Side-chain changes in a minibinder against a PIN domain protein

The target is a PIN domain-containing protein from Acidobacteriota, possibly one domain of a longer chain. Its site is built mostly from helices, with neighbouring strands and loops, and mixes hydrophobic and charged residues.

Target sequence: MSSEFDHALRRLKPQKHRQPLKPRPESEMPFLEDDFVRPGSLLYDTTVYVDILQGRFPEAGEATLLAAHAWHSTVAQTELASVCALLDPARADSRDAVKQIAAAINRIPRHRTISPDPAIWFDAGILTGAFARLQSTPKAERRRILNDALIFATARKYGHAVLTRNIVDFDFLQQLDPSGRVLFYRSIRK

Starting minibinder, 92 residues: PQMFERVLAAVGDYSEEESRLLRRIFKPIWTVALIFKHPDPDELIDYITEELAKVAEEEGPEVAAIMYKLFAEYFRRQLGESSPLYRFFASQ

This is the structural model for those sequences.
């Protein structure tokens, strides 16, 4: 029985990456704000939820969000759940944020929510290890890279593009696996 | 915030206190709507109308009626007048 792990190694070929990754010019990357971008189905990374809730998502992108087919990751929901426990309950704005996060998560339909399966976990582990080796990622930051890799690998498997403002990490993930799709945006200041 | 202020100005001429109330009601509903947008407009209509029924109970039917106009104008700007979302909220 050939394993899903052997398949992941043969597809991703982490041993072929030997030099530190370098950011691509932003002119080579798709941005939501660009007129020619047509987003079909999007898997939201955690930054999308945070930016919408904080009023930092660009207005130019709202019509695109309303037209897109939204998909959701349990990995991103885990990060949102962590935020709810990290926020200071003594602050009224923190309690309001927790209420808004809960309202949003409770309304997300289960049929539009994806949990990583074993193949996605194998892809994410390989991507994380290659990323960390090539970029000398500190051990304390590797869990964040793993979560990003899980979201990226989920979107790839299901044919979605990841929507994110985390340009550097997802650019590097796409360089490690060019079959994954990413759509970027820039947050706005309040 | 800029989009909401344009929508608000297009719907009526409200005092600073009225604008604060309307913004406080609109923003949480809009935020959830934007996060879980479905391709089926009926699911989004159901969510917003459920919330506006609560607004009618808590703030009165006149405030809820204004919210319908605000969502209609928002969807008109974002999706156009042929959108089922605009047509539904404009018909209320």
């Amino acid at each position: 029985m050939s394993s899903e792990f052997d398949h992941a190694l043969r597809r991703l070929k982490p041993q072929k990456h030997r030099q530190p990754l370098k950011p691509r010019p932003e002119s080579e990357m798709p941005f939501l704000e660009d007129d020619f971008v047509r987003p079909g189905s999007l898997l939201y990374d955690t930054t999308v939820y945070v930016d919408i809730l904080q009023g930092r998502f660009p207005e130019a992108g709202e019509a695109t969000l309303l037209a897109a087919h939204a998909w959701h990751s349990t990995v991103a929901q885990t990060e949102l759940a962590s935020v709810c426990a990290l926020l200071d309950p003594a602050r009224a704005d923190s309690r309001d944020a927790v209420k808004q996060i809960a309202a949003a998560i409770n309304r997300i339909p289960r049929h539009r929510t994806i949990s990583p399966d074993p193949a996605i976990w194998f892809d994410a582990g390989i991507l994380t290890g290659a990323f960390a080796r090539l970029q000398s990622t500190p051990k304390a930051e590797r869990r964040r890279i793993l979560n990003d890799a899980l979201i990226f690998a989920t979107a790839r498997k299901y044919g979605h593009a990841v929507l994110t403002r985390n340009i550097v990490d997802f650019d590097f993930l796409q360089q490690l696996d060019p079959s994954g799709r990413v759509l970027f945006y820039r947050s706005i200041r309040k | 915030p800029q989009m909401f202020e344009r929508v608000l100005a297009a719907v009526g001429d409200y005092s600073e206190e009225e604008s604060r109330l309307l913004r406080r009601i609109f923003k949480p509903i809009w935020t959830v709507a934007l996060i879980f947008k479905h391709p089926d407009p009926d699911e989004l209509i159901d969510y917003i109308t459920e919330e506006l029924a609560k607004v009618a109970e808590e703030e009165g039917p006149e405030v809820a009626a204004i919210m319908y106009k605000l969502f209609a104008e928002y969807f008109r700007r974002q999706l156009g007048e042929s959108s089922p979302l605009y047509r539904f909220f404009a018909s209320q």

All structures and outcomes here are computed, and none is measured. Each step is compared with the reference, the best design so far. Target residues are labelled as such, and all others belong to the binder.

1. M3 in helix 1 touches target E59, while I35 in helix 2 nestles among target Y49, I52, L53 and A104. Is M3H/I35K a gain, a loss or neutral for binding? Prediction: a large loss. The model finds no reliable placement for the binder. Burying a charged lysine in a hydrophobic pocket is the likely cause, though M3H may contribute.

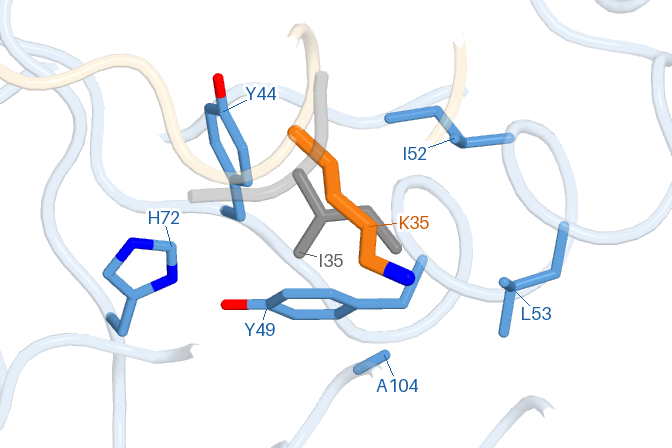
I35K near target Y49, I52, L53 and A104, with the old side chain gray, the new one orange and target residues blue. The close-ups each come from a single predicted structure, whose polar contacts are dashed; the discussion ignores those that don't recur across predictions.

2. I35 still lies against target Y49, I52, L53 and A104. Does I35V weaken the interaction? Prediction: no, it is essentially unaffected. Valine keeps target Y49 and I52 and exchanges the others for target I108. The pocket seems to tolerate a smaller hydrophobic residue, but the reference retains I35.

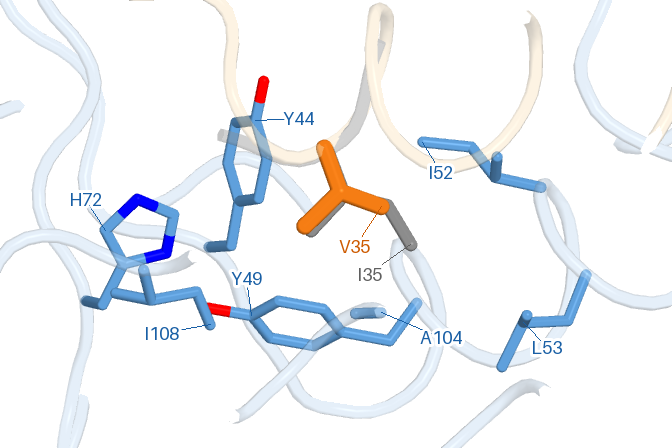
I35V among target Y49, I52, L53, A104 and I108.

3. H38, in the loop after helix 2, rests on target P109. Does H38G make this a better binder? Prediction: yes, and H38G enters the reference. Glycine only grazes target H69 and R112, but its neighbours gain hydrogen bonds: the L34 backbone to target Y44, the F36 backbone to target R112, and K37 to the backbone of target A68. Removing the side chain probably lets the loop settle closer.

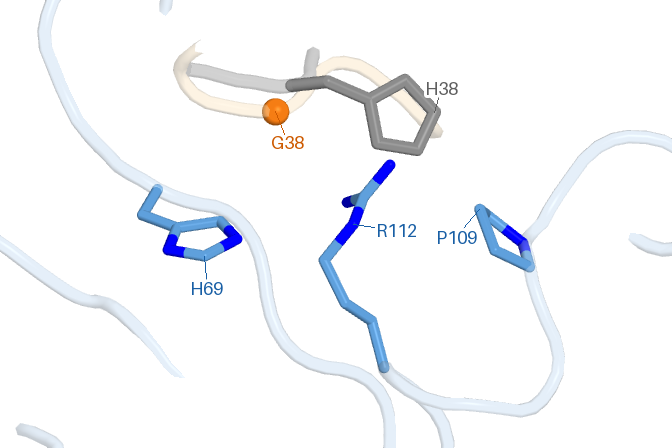
H38G beside target H69, P109 and R112.

4. P1, at the start of the chain, brushes target E59. If we swap in P1D, does the binder hold on any differently? Prediction: not really, so P1 stays. The aspartate's backbone hydrogen-bonds to target E59, but a bond at a presumably mobile chain end may be worth little.

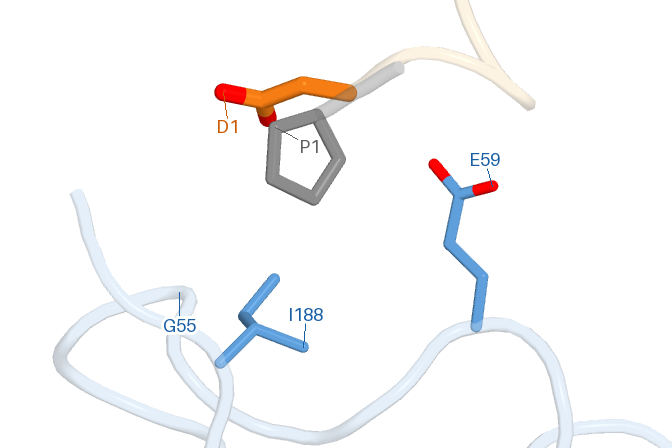
P1D near target G55, E59 and I188.

5. R23 in helix 2 has no lasting contact with the target, while Q78 in helix 4 hydrogen-bonds to target E62 and touches target L66. Is binding with R23E/Q78M tighter, looser or the same? Prediction: the same, and neither change is kept. E23 also stays clear, while M78 lies on target E62, A63 and L66. W30 gains contacts with target E62 and L66 as Y74 loses them, which suggests an even trade.

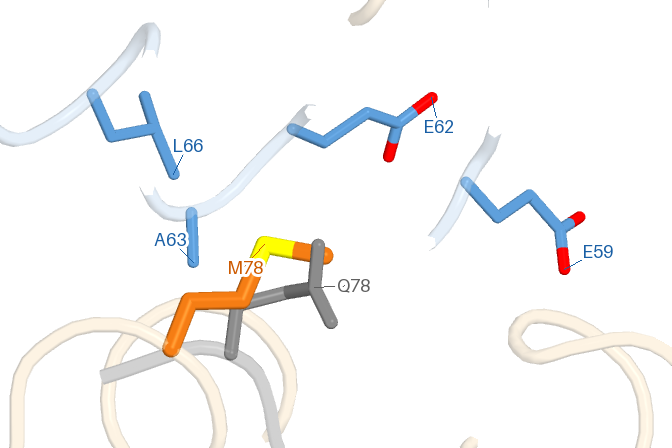
Q78M beside target E59, E62, A63 and L66.

6. In helix 2, L34 touches target L66 and F36 touches target R107 and I108, while their backbones bond to target Y44 and R112 respectively. What verdict would you give L34W/F36E? Prediction: strongly unfavourable, with binding far down. No dependable complex emerges. Tryptophan may be too bulky, or glutamate may sit poorly where a nonpolar ring fits, and the pair cannot separate these explanations.

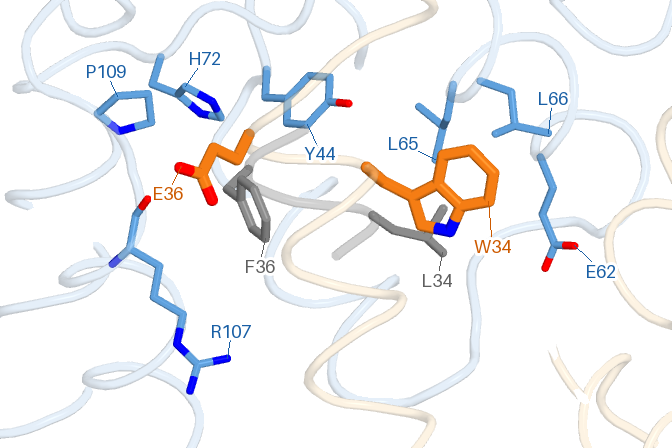
L34W/F36E near target Y44, L65, L66, R107 and P109.

7. F36 leans on target R107 and I108. K37, in the loop, touches target L66 and hydrogen-bonds to target A68 and R112. Would you label F36M/K37G a gain, a loss or neutral? Prediction: a large gain, and both changes join the reference. M36 keeps target R107, and its backbone bonds to target H72. G37 makes only faint contacts, but G38 now forms backbone-to-backbone hydrogen bonds with target L65 and A70. A more pliable segment probably allows this pairing, although neither change can take the credit alone.

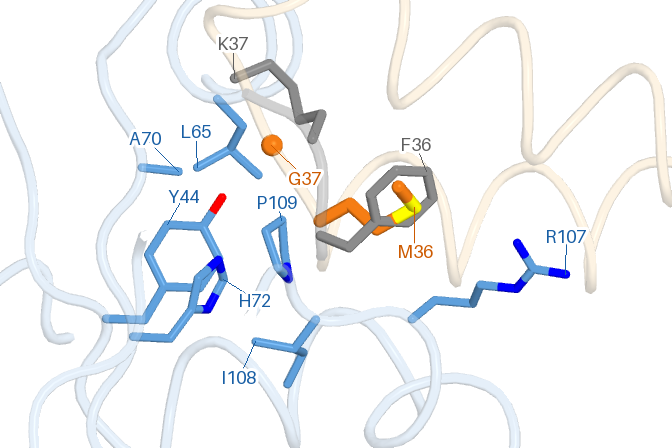
F36M/K37G near target L65, A70, H72 and R107.

8. L34 now sits among target I52, E62, L65 and L66, while Q78 bonds to target E62 and touches target A63. Does L34Y/Q78T weaken the interaction? Prediction: yes, greatly. Tyrosine keeps those neighbours, reaches target F57 and bonds to the backbone of target E62, while threonine hardly reaches the surface. Crowding by the ring or loss of the Q78 bond may outweigh the added contacts.

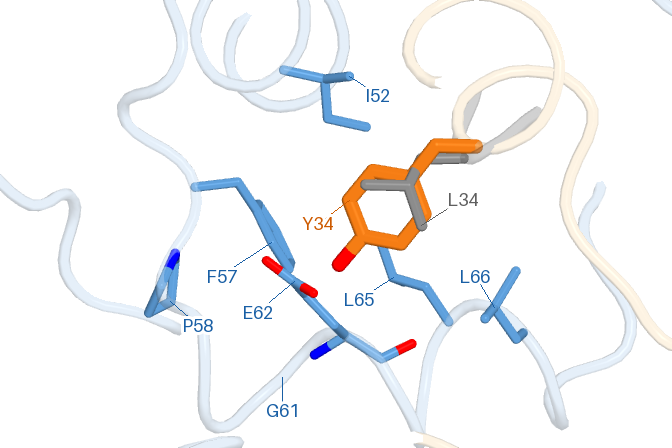
L34Y among target I52, F57, E62, L65 and L66.

9. The G38 backbone hydrogen-bonds to target L65, A70 and R112. Does G38D make a better binder? Prediction: no, a far worse one. Aspartate merely skims target L66 and A68. The glycine's bonds disappear, as do those from L34 to target Y44 and from E43 to target H111 and R112. The side chain probably prevents the loop from lying close.

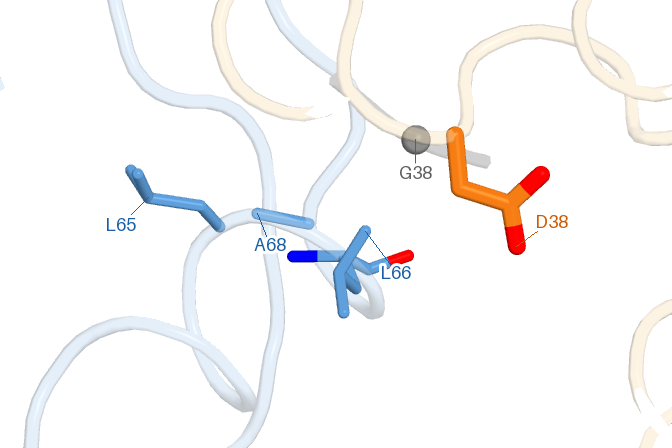
G38D beside target L65, L66 and A68.

10. Q2 in helix 1 grazes target E59, and Q78 contacts target E62 and A63. With Q2T/Q78M swapped in, does the binder's hold differ? Prediction: much the same as before, so the reference stands. T2 remains marginal, and M78 rests on target E62, A63 and L66. W30 again picks up contacts that Y74 gives up, apparently for no net benefit.

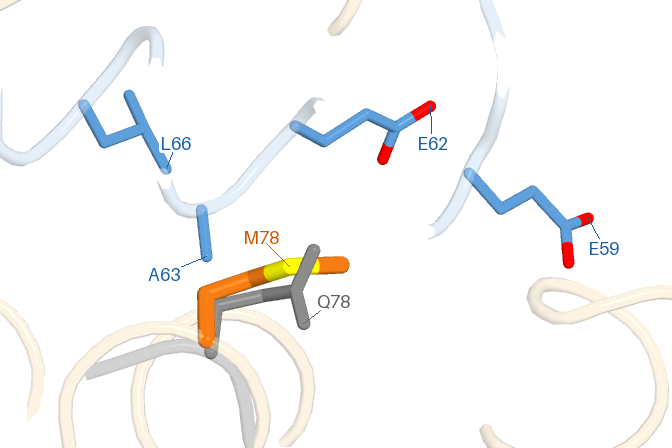
Q78M near target E59, E62, A63 and L66.

11. G37 lightly touches target Y44, L65, A70 and R112, while E50 in helix 3 forms a salt bridge with target R107. Your verdict on G37L/E50I: tighter, looser or the same? Prediction: much looser. L37 lies on target L65 and L66 and makes backbone bonds to target A70 and R112, but L34 loses target L66 and I50 finds no steady partner. The missing salt bridge, competition between the leucines, or both could be responsible.

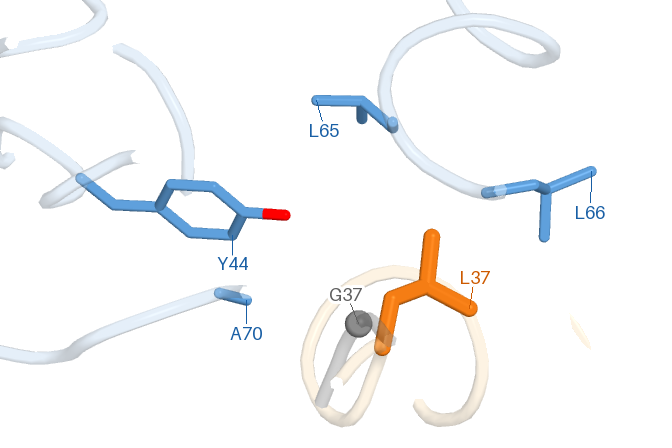
G37L beside target Y44, L65, L66 and A70.

12. L34 occupies the patch around target I52, L65 and L66. E43 in helix 3 touches target P109, bonds to target H111 and pairs with the charge of target R112. How would you judge L34D/E43D? Prediction: very unfavourable, with binding falling sharply. The binder cannot be placed with confidence. A carboxylate on a hydrophobic patch is probably costly, and the shorter D43 may also miss its partners.

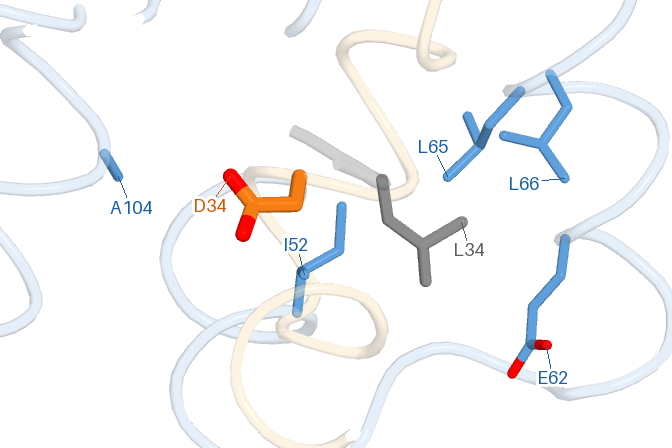
L34D, laid onto the reference pose, near target I52, E62, L65 and L66.

13. G38 pairs with the backbone of target L65 and A70. Is G38A a gain, a loss or neutral? Prediction: a loss. Alanine only brushes target L66, and the bond from L34 to target Y44 goes too. Since histidine, aspartate and alanine all trail glycine, the position seems to need glycine's small size or its backbone freedom.

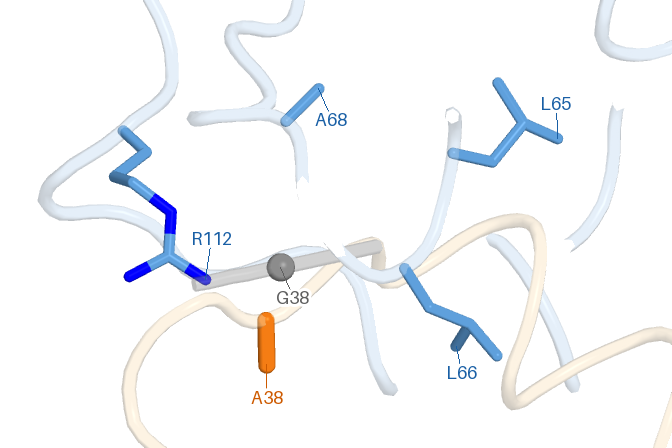
G38A beside target L65, L66, A68 and R112.

14. L34 contacts target I52, E62, L65 and L66, and its backbone bonds to target Y44. Does L34I weaken the interaction? Prediction: no, it is about the same, and L34 stays. Isoleucine retains target I52, L66 and the backbone bond, so an aliphatic residue of equal size appears sufficient.

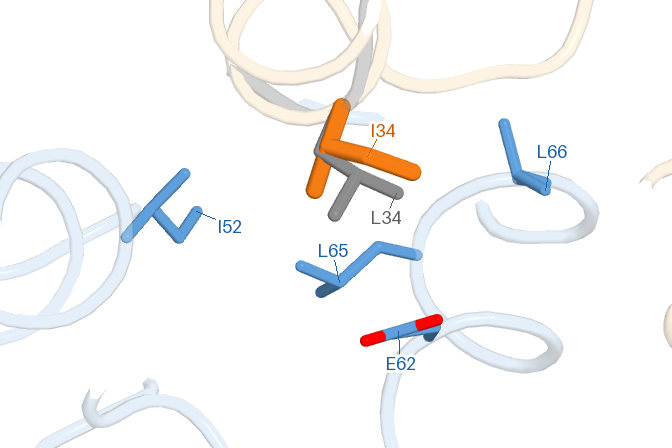
L34I among target I52, E62, L65 and L66.

15. T31 in helix 2 rests on target I52 and L53. Does T31R improve the binder? Prediction: no, it is about as good, and the change is not kept. Arginine preserves both contacts and bonds to the backbone of target L53, while P28 loses a backbone bond to target Q100. The two effects may cancel.

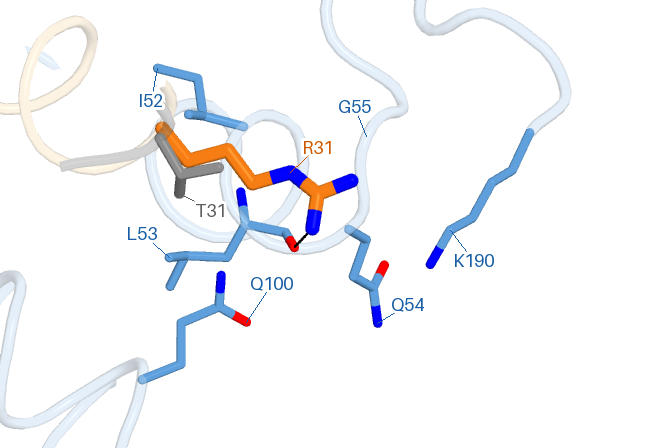
T31R near target I52, L53 and Q100.

16. T31 touches target I52 and L53, and L44 in helix 3 scarcely reaches target L66. If we swap in T31N/L44Q, does the binder hold on differently? Prediction: yes, it holds on better, and this becomes the reference. N31 keeps only target I52, while Q44 settles against target L66. G38 adds a backbone bond to target A68, Q78 bonds to the backbone of target E59, and L79 meets target A63, though R6 loses its salt bridge to target E59. The binder may seat more snugly, but neither change is tested alone.

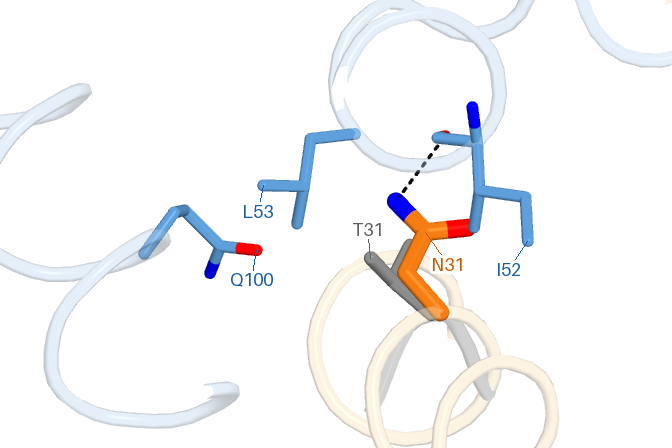
T31N near target I52, L53 and Q100.

17. N31 touches target I52, and Y47 in helix 3 lies against target R107. Is N31S/Y47R tighter, looser or the same? Prediction: looser. Serine hardly reaches target I52. R47 still touches target R107 but puts a positive charge beside it, as K54 now does. Repulsion and reduced packing plausibly outweigh a new salt bridge from E51 to target R107.

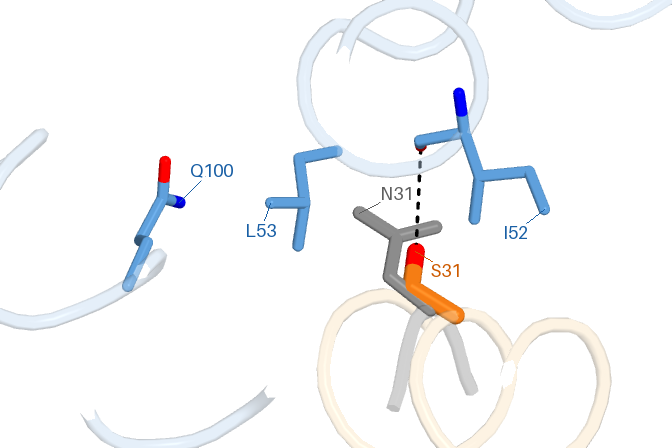
N31S near target I52, L53 and Q100.

The best design comes from step 16. It carries T31N/F36M/K37G/H38G/L44Q and is predicted to bind far better than the start, with a confidently modelled interface.

Final sequence: PQMFERVLAAVGDYSEEESRLLRRIFKPIWNVALIMGGPDPDEQIDYITEELAKVAEEEGPEVAAIMYKLFAEYFRRQLGESSPLYRFFASQ

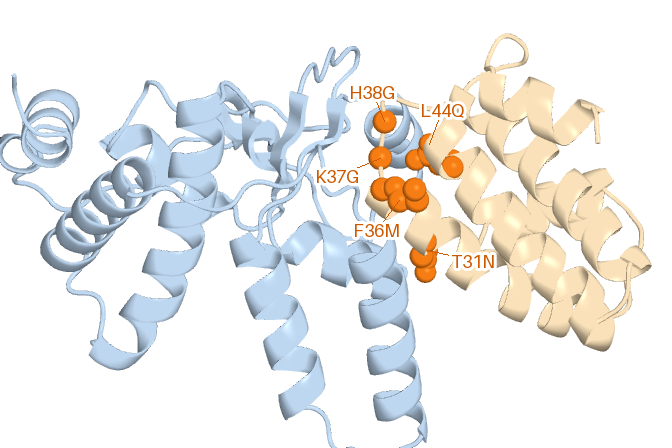
The whole final complex, with the target pale blue, the binder pale orange and side chains that differ from the start as orange spheres.

What does this target want from a binder? The predictions favour medium-sized aliphatic residues in helix 2, facing target Y49, I52, L53, L65 and L66: leucine or isoleucine at binder position 34, and isoleucine or valine at 35. Variants with a charge at either position, or a large ring at 34, fare far worse, though each carries a second change.

In the following loop, the predictions favour glycine at 38, whose backbone pairs with target L65, A68 and A70. Even alanine is best avoided there. M36 with G37, and N31 with Q44, are favoured as pairs.

Around this core, the favoured design sets acidic E43 and E50 against target R112 and R107, aromatic Y47 against target R107, and polar Q78 against target E62, where methionine is also tolerated. On the evidence of paired changes, the predictions favour keeping those salt bridges and avoiding a positive charge beside target R107.